Mutations in a nanobody designed against endoribonuclease YoeB

Target, endoribonuclease YoeB: MKQSNWQVKMVRSARGDLKKVRQSYLRDTFSEILATLKTNPFEETQSFEKLTPPAAGKYSRRLNGQHRVVYKVDKAKQIVTILSLSAWPHYK

Starting nanobody (VHH): EVQLVESGGGLVQAGGSLRLSCAASGRTESLLEMGWFRQAPGKERTFVARIDLLVGKTYYADSVKGRFTISRDNAKNTVYLQMNSLKPEDTAIYYCAASLTFSNTYYFDYWGQGTQVTVSS

Structure prediction before any mutation:
Amino acid sequence: MKQSNWQVKMVRSARGDLKKVRQSYLRDTFSEILATLKTNPFEETQSFEKLTPPAAGKYSRRLNGQHRVVYKVDKAKQIVTILSLSAWPHYK
Amino acid sequence: EVQLVESGGGLVQAGGSLRLSCAASGRTESLLEMGWFRQAPGKERTFVARIDLLVGKTYYADSVKGRFTISRDNAKNTVYLQMNSLKPEDTAIYYCAASLTFSNTYYFDYWGQGTQVTVSS
């Protein structure tokens, strides 16, 4: 049985957005995204997308029609770093 | 930073109950999880219970399931551990812990000073 153990962190600038998400209808969707990131940050669900440019190593998952969770992945350390909870179009 | 202060420890007879409290202060808005660990004399610190601060999901060590309940005060940065049906093997120093991260491991960024729980037979 595979158990992937990713540590999920947030940059300071994204932590302010967390308070807003925690107090909104997006809270449950964000909780589902966090569960996915802790297990497999490359799972092809939640409108998973590798962002341009590919060398930047950034990914996104959909919170709703206007918001995405943008993150980077360090495979060697198994760390996911959430960069933004509100970014849209500049990543694609 | 974040400071954690436990309270509610003490001496109790087997079969009894105690409620531990952990008050978090400082920059608490970034905390994502809180939990309880315990350390018996001469033993390693072990997991007891944790609660995520996003949706309130709880997790327990098998040894305490059905006897202990972790909960939080939604209006305050306070987490509780209700301990029922206490046994002598529950005797330990109980530590509150809090984290800025989510993981499937028991990594925690902040720790309290601990509160002694002693269960006599």

The site on YoeB comprises loop residues N5 and W6, a strand running through Q7, V8, K9 and M10, and helical residues R12, R15, L18, R22, R27, F30, S31, L34, K38 and T39. It combines hydrophobic side chains with several long, positively charged ones. Numbering is sequential along each chain, with no antibody scheme applied.

All structures and binding effects described here are predicted by computation, and none is measured in an experiment. Each variant is made from the current lead, initially the starting nanobody, and compared with it. Mutations are always in the binder.

1. N104->Y replaces a small amide in CDR3 with an aromatic ring. The starting nanobody cannot be placed reliably on the target, so N104 has no assignable partners. The modelled interaction gets weaker, and the mutation is dropped. The variant's placement is also uncertain, leaving no contacts to explain the difference.

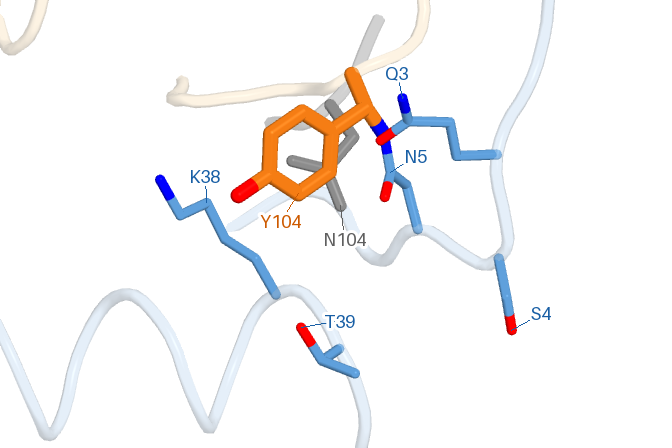
N104->Y near target Q3, S4, N5, K38 and T39, with the old side chain in gray, the new one in orange and target residues in blue. The close-ups each come from a single predicted structure, whose polar contacts are dashed; the text goes by what most predictions agree on, which may be fewer bonds.

2. G56->W puts the largest side chain at a CDR2 position that has none, and for which no contacts can be assigned. The modelled interaction strengthens, and this variant becomes the current lead. The nanobody now adopts a defined pose, with W56 lying against target R22. An indole ring offers a broad surface to arginine's aliphatic stem and can attract its positive charge, so this pairing plausibly helps anchor CDR2. Replacing glycine may also make the loop less flexible.

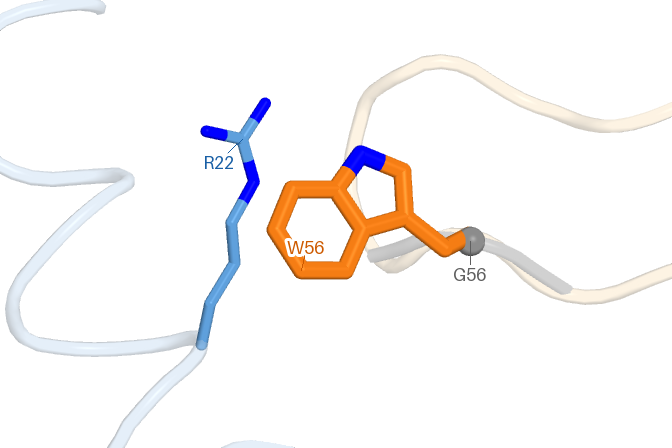
G56->W beside target R22, with the earlier binder superposed on the variant's pose.

3. L100->I moves the branch point of a CDR3 side chain that only grazes target V8 and K9. The result is a weaker modelled interaction, so leucine stays. I100 is just as marginal to those residues, while binder L54 gains packing against target F30 and binder N104 gains a backbone hydrogen bond with target N5. These contacts do not account for the decline.

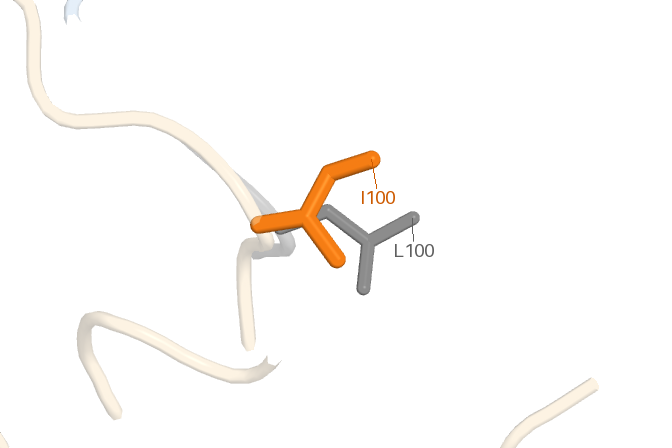
L100->I, with no target residue near enough to be drawn.

4. V55->L lengthens a CDR2 residue that makes a backbone hydrogen bond with target R27 and rests against R27, F30, S31 and L34. The modelled interaction weakens, and the variant is set aside. L55 keeps the hydrogen bond but packs only against target F30 and S31. Although binder K57 gains a hydrogen bond to target S31, binder L53 loses its backbone bond to target R22, binder L54 leaves target L34, and binder N104 loses its bond to target K38. The longer side chain probably shifts the loop at its neighbours' expense.

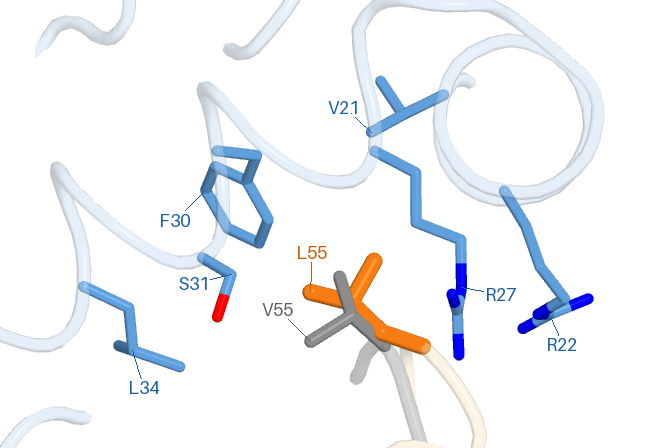
V55->L among target V21, R22, R27, F30, S31 and L34.

5. V55->I enlarges the same valine, seated against target R27, F30, S31 and L34, while preserving its branching next to the backbone. This also gives a weaker modelled interaction, and V55 is retained. I55 touches target R22, R27, F30 and S31, but the backbone hydrogen bond to R27 and the contact with L34 are gone. Since both larger side chains fare worse, the space appears better matched to valine.

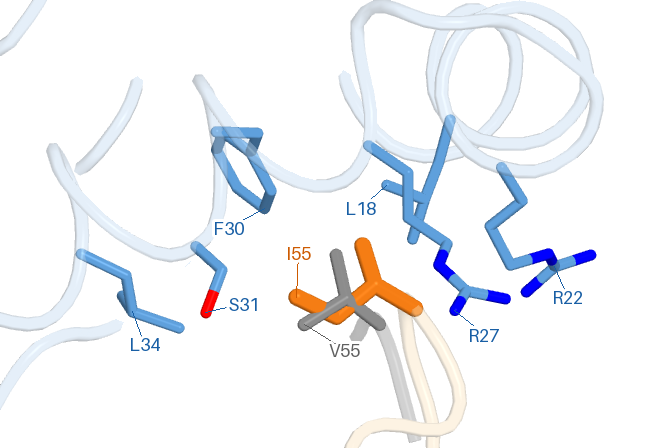
V55->I among target L18, R22, R27, F30, S31 and L34.

6. E29->T/K57->S/S103->N alters all three CDRs. In the current lead, E29 has a backbone hydrogen bond with target R15, K57 brushes target S31, and S103 sits against target Q7. The modelled interaction becomes much weaker, and none of the mutations is kept. The variant has no dependable pose, and the loss cannot be traced to any one change.

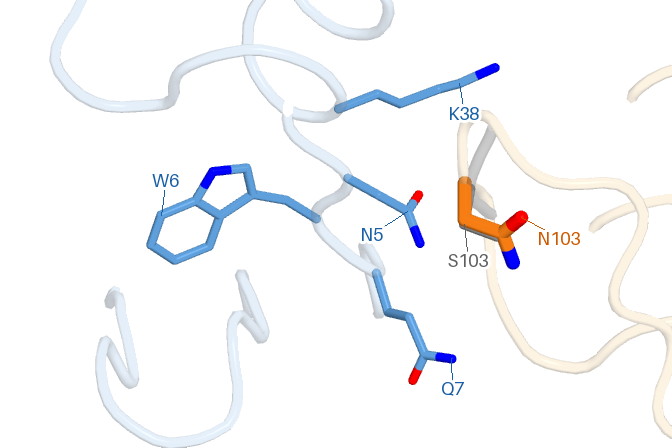
S103->N near target N5, W6, Q7 and K38.

7. E29->D shortens the acidic CDR1 residue that shares a backbone hydrogen bond with target R15. The modelled interaction is essentially unchanged, and the current lead keeps E29. D29 preserves that bond and adds a salt bridge to target R12. Exposed charge pairs often repay little more than the cost of displacing water, which may be why this one brings no clear benefit.

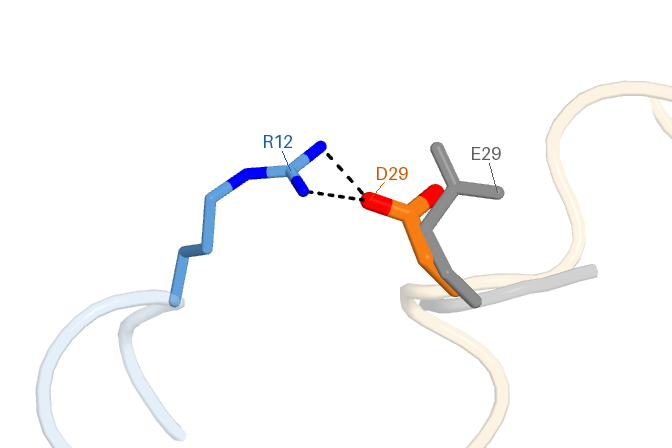
E29->D beside target R12.

8. T105->Y introduces a large ring at a CDR3 position with no consistent target contact. A far weaker modelled interaction follows, and threonine stays. The nanobody can no longer be placed with confidence. Tyrosine may crowd the interface or disturb the shape of CDR3, but there are no contacts to distinguish these possibilities.

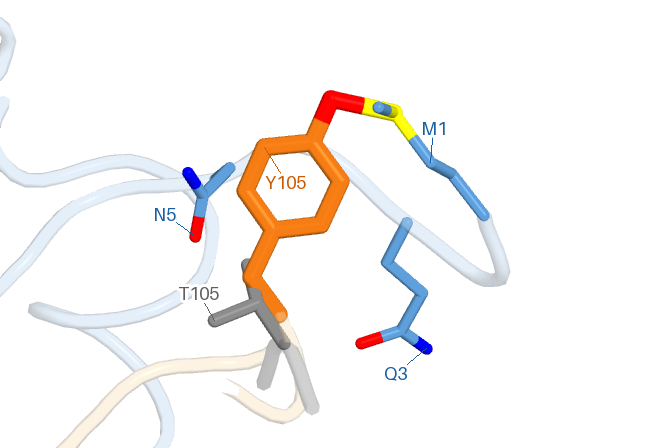
T105->Y near target M1, Q3 and N5.

9. L32->I/L100->T/F102->I changes CDR1 and CDR3 together. L32 lies against target K9, and L100 skims target V8 and K9. F102 forms a backbone-to-backbone hydrogen bond with target V8 and packs against V8, L34 and K38. The modelled interaction gets stronger, and all three mutations join W56 in the current lead. Each new residue keeps its predecessor's partners. Elsewhere, binder L54 gains target F30, binder N104 trades its contacts with target K38 for a hydrogen bond to T39, and binder T101 loses target K9. The pattern suggests a subtle reseating of the loops, although no single mutation can be credited.

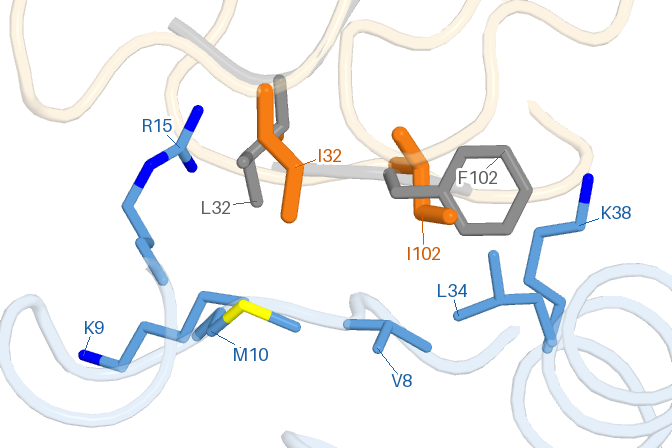
F102->I and L32->I with target V8, K9, M10, R15, L34 and K38.

10. I102->Y returns an aromatic ring to the CDR3 position that pairs with the backbone of target V8 and contacts V8, L34 and K38. The modelled interaction weakens sharply, so I102 remains. Y102 holds the backbone bond and still meets target L34 and K38, but no longer packs against V8. Binder T101 regains target K9, while binder L54 loses target F30 and binder N104 loses its bond to target T39. Phenylalanine can pack against target V8 from this position, so the likely difficulty is the polar hydroxyl and extra length of tyrosine.

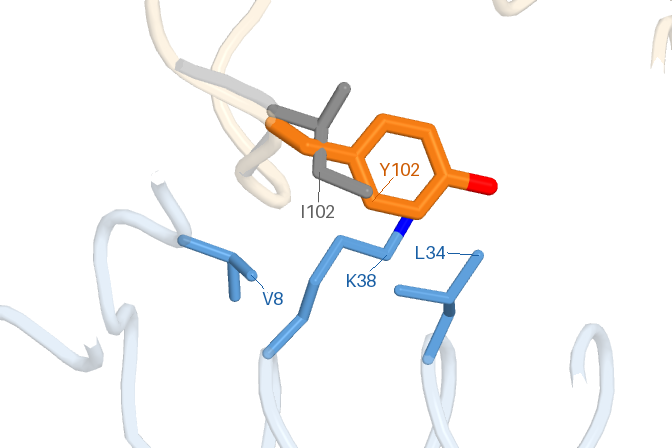
I102->Y with target V8, L34 and K38.

11. L54->F/W56->G/T101->I combines two CDR2 mutations with one in CDR3. L54 nestles among target M10, L18, F30 and L34 and has a backbone hydrogen bond with R22. Binder W56 covers target R22, and binder T101 touches target Q7 and V8. In this variant the modelled interaction is much weaker, and the current lead stands. No reliable pose remains. Undoing the beneficial tryptophan is a plausible contributor, but its effect cannot be separated from the others.

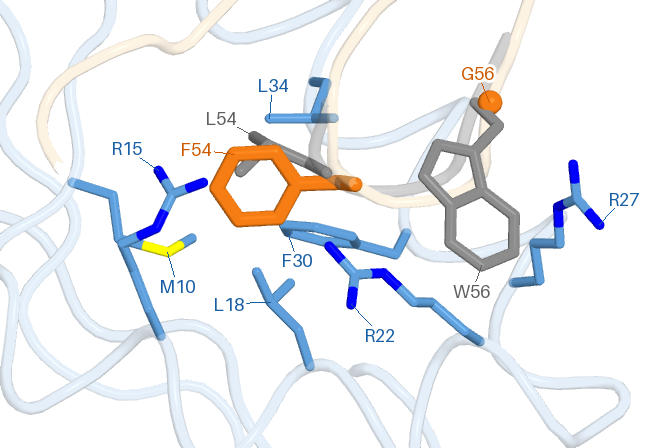
L54->F and W56->G, superposed on the current lead's pose, with target M10, R15, L18, R22, R27, F30 and L34.

12. L54->F alone enlarges the leucine that contacts target M10, L18, F30 and L34. The modelled interaction again gets far weaker, and leucine is retained. Even with W56 present, the nanobody loses its defined placement, so this mutation could be enough to explain the preceding result. The hydrophobic patch probably accommodates leucine's branched shape more readily than a larger, rigid ring.

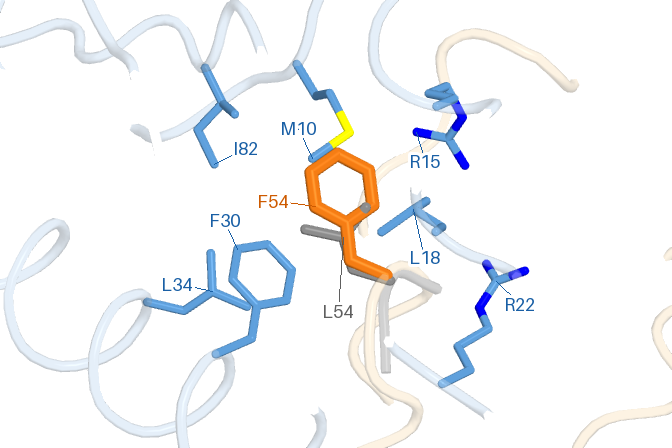
L54->F, superposed on the current lead's pose, with target M10, R15, L18, R22, F30, L34 and I82.

13. N104->D puts a negative charge on the CDR3 residue that hydrogen-bonds to target T39, with little change in shape. This greatly weakens the modelled interaction and is not carried forward. The pose becomes uncertain, despite the positive charge of target K38 nearby. Asparagine can donate a hydrogen bond from its side chain, whereas charged aspartate cannot and is harder to remove from water. Together with the tyrosine result, this suggests a preference for a small, neutral amide.

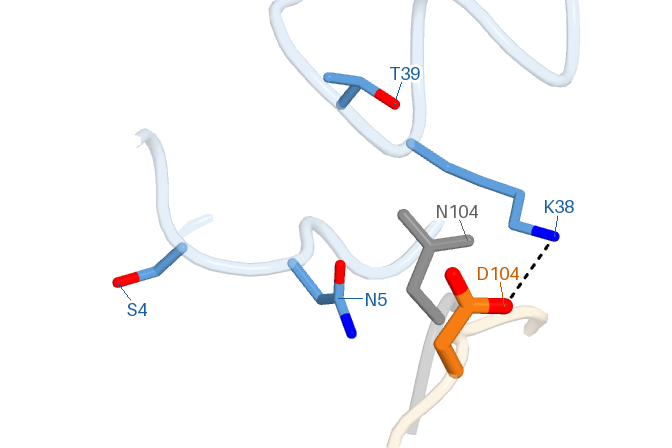
N104->D near target S4, N5, K38 and T39.

14. Y107->H places a smaller ring at a CDR3 position in glancing contact with target Q7. The strength of the modelled interaction stays about the same, and Y107 is kept. H107 meets target Q7 just as lightly, and binder N104 gains a backbone hydrogen bond with target N5. The position seems peripheral enough to accept either ring.

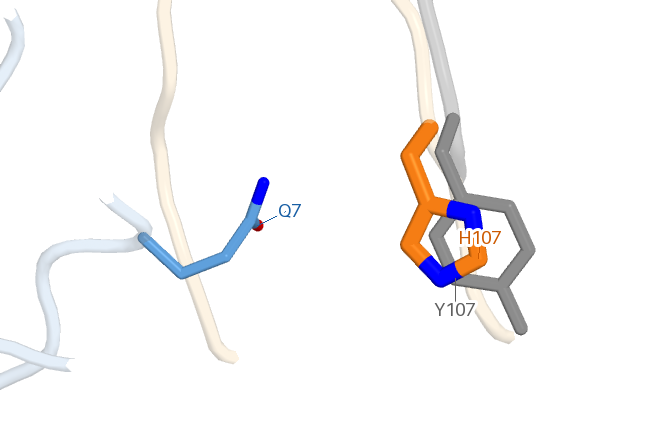
Y107->H beside target Q7.

15. T101->Y enlarges a CDR3 residue that rests on Q7 and V8 of the target strand. The modelled interaction becomes much stronger, making this variant the current lead. Y101 packs against target Q7 and K9. Alternate residues of a strand point the same way, so the ring can probably lie across both long side chains. Binder R50 is also no longer close to target K38, which may ease repulsion between their positive charges. The gain comes even though binder L54 loses contact with target F30.

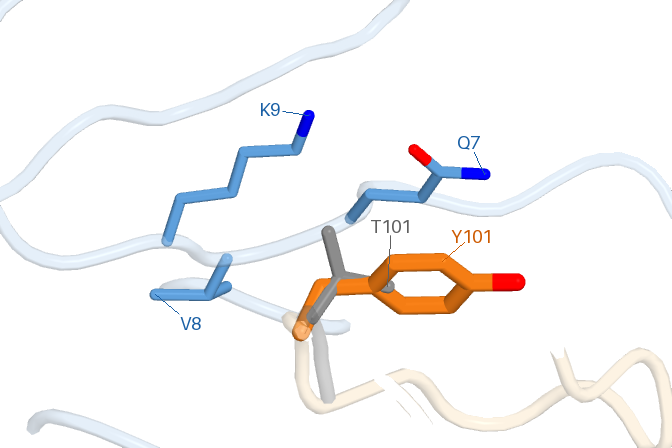
T101->Y with target Q7, V8 and K9.

16. E29->I/Y101->N/Y107->F alters CDR1 and CDR3. E29 makes its backbone hydrogen bond with target R15, Y101 spans target Q7 and K9, and Y107 now has no persistent partner. The modelled interaction is far weaker, and the variant is discarded. It has no trustworthy pose from which to read contacts. Losing the Y101 ring is a likely cause given its benefit as a single mutation, though the other changes may contribute.

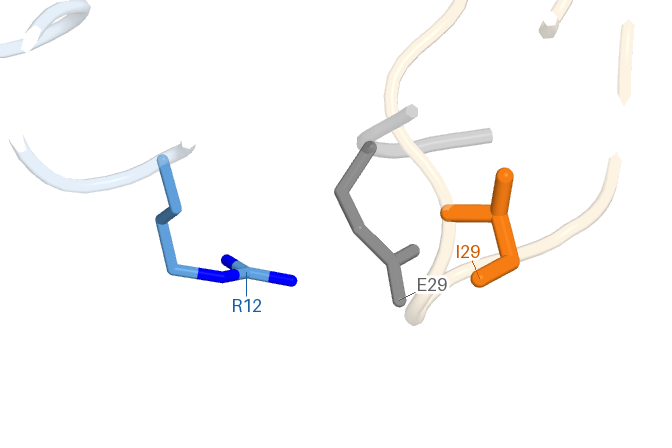
E29->I, superposed on the current lead's pose, beside target R12.

The best design is variant 15, which carries L32->I/G56->W/L100->T/T101->Y/F102->I. Its interface is predicted with confidence, and its modelled interaction is much stronger than that of the starting nanobody.

Final nanobody: EVQLVESGGGLVQAGGSLRLSCAASGRTESLIEMGWFRQAPGKERTFVARIDLLVWKTYYADSVKGRFTISRDNAKNTVYLQMNSLKPEDTAIYYCAASTYISNTYYFDYWGQGTQVTVSS

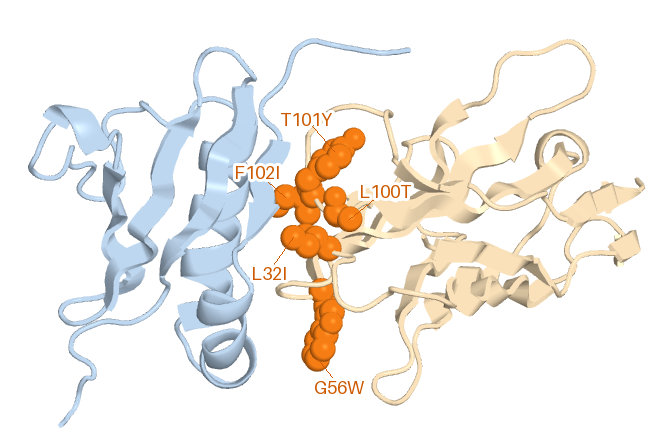
The whole final complex, with the target in pale blue, the binder in pale orange and side chains that differ from the start as orange spheres.

Against this site, the predictions favor aromatic rings laid on the target's long polar side chains. Binder W56 on target R22 and binder Y101 on target Q7 and K9 are each supported by a single mutation. At the hydrophobic surface they favor closely fitted aliphatic residues: binder L54 against target M10, L18 and L34, binder V55 against target R27, F30 and S31, and binder I102 against target V8, L34 and K38. Binder I32 adds packing against target K9, M10 and R15, although I32, T100 and I102 show a benefit only as a group.

Hydrogen bonds complete the modelled interface. Backbone bonds link binder E29 and S30 to target R15, binder L53 and L54 to target R22, binder V55 to target R27, and binder I102 to target V8. Binder Y59 bonds to target K38 and the neutral amide of binder N104 is preferred beside target T39, while the compact binder T105 rests against target N5.

The predictions argue against phenylalanine at binder position 54, leucine or isoleucine at 55, isoleucine at 100, tyrosine at 102, 104 or 105, and aspartate at 104. Although the site is rich in positive charge, a new salt bridge to target R12 brings no clear predicted gain, and side-chain fit appears to be the better guide.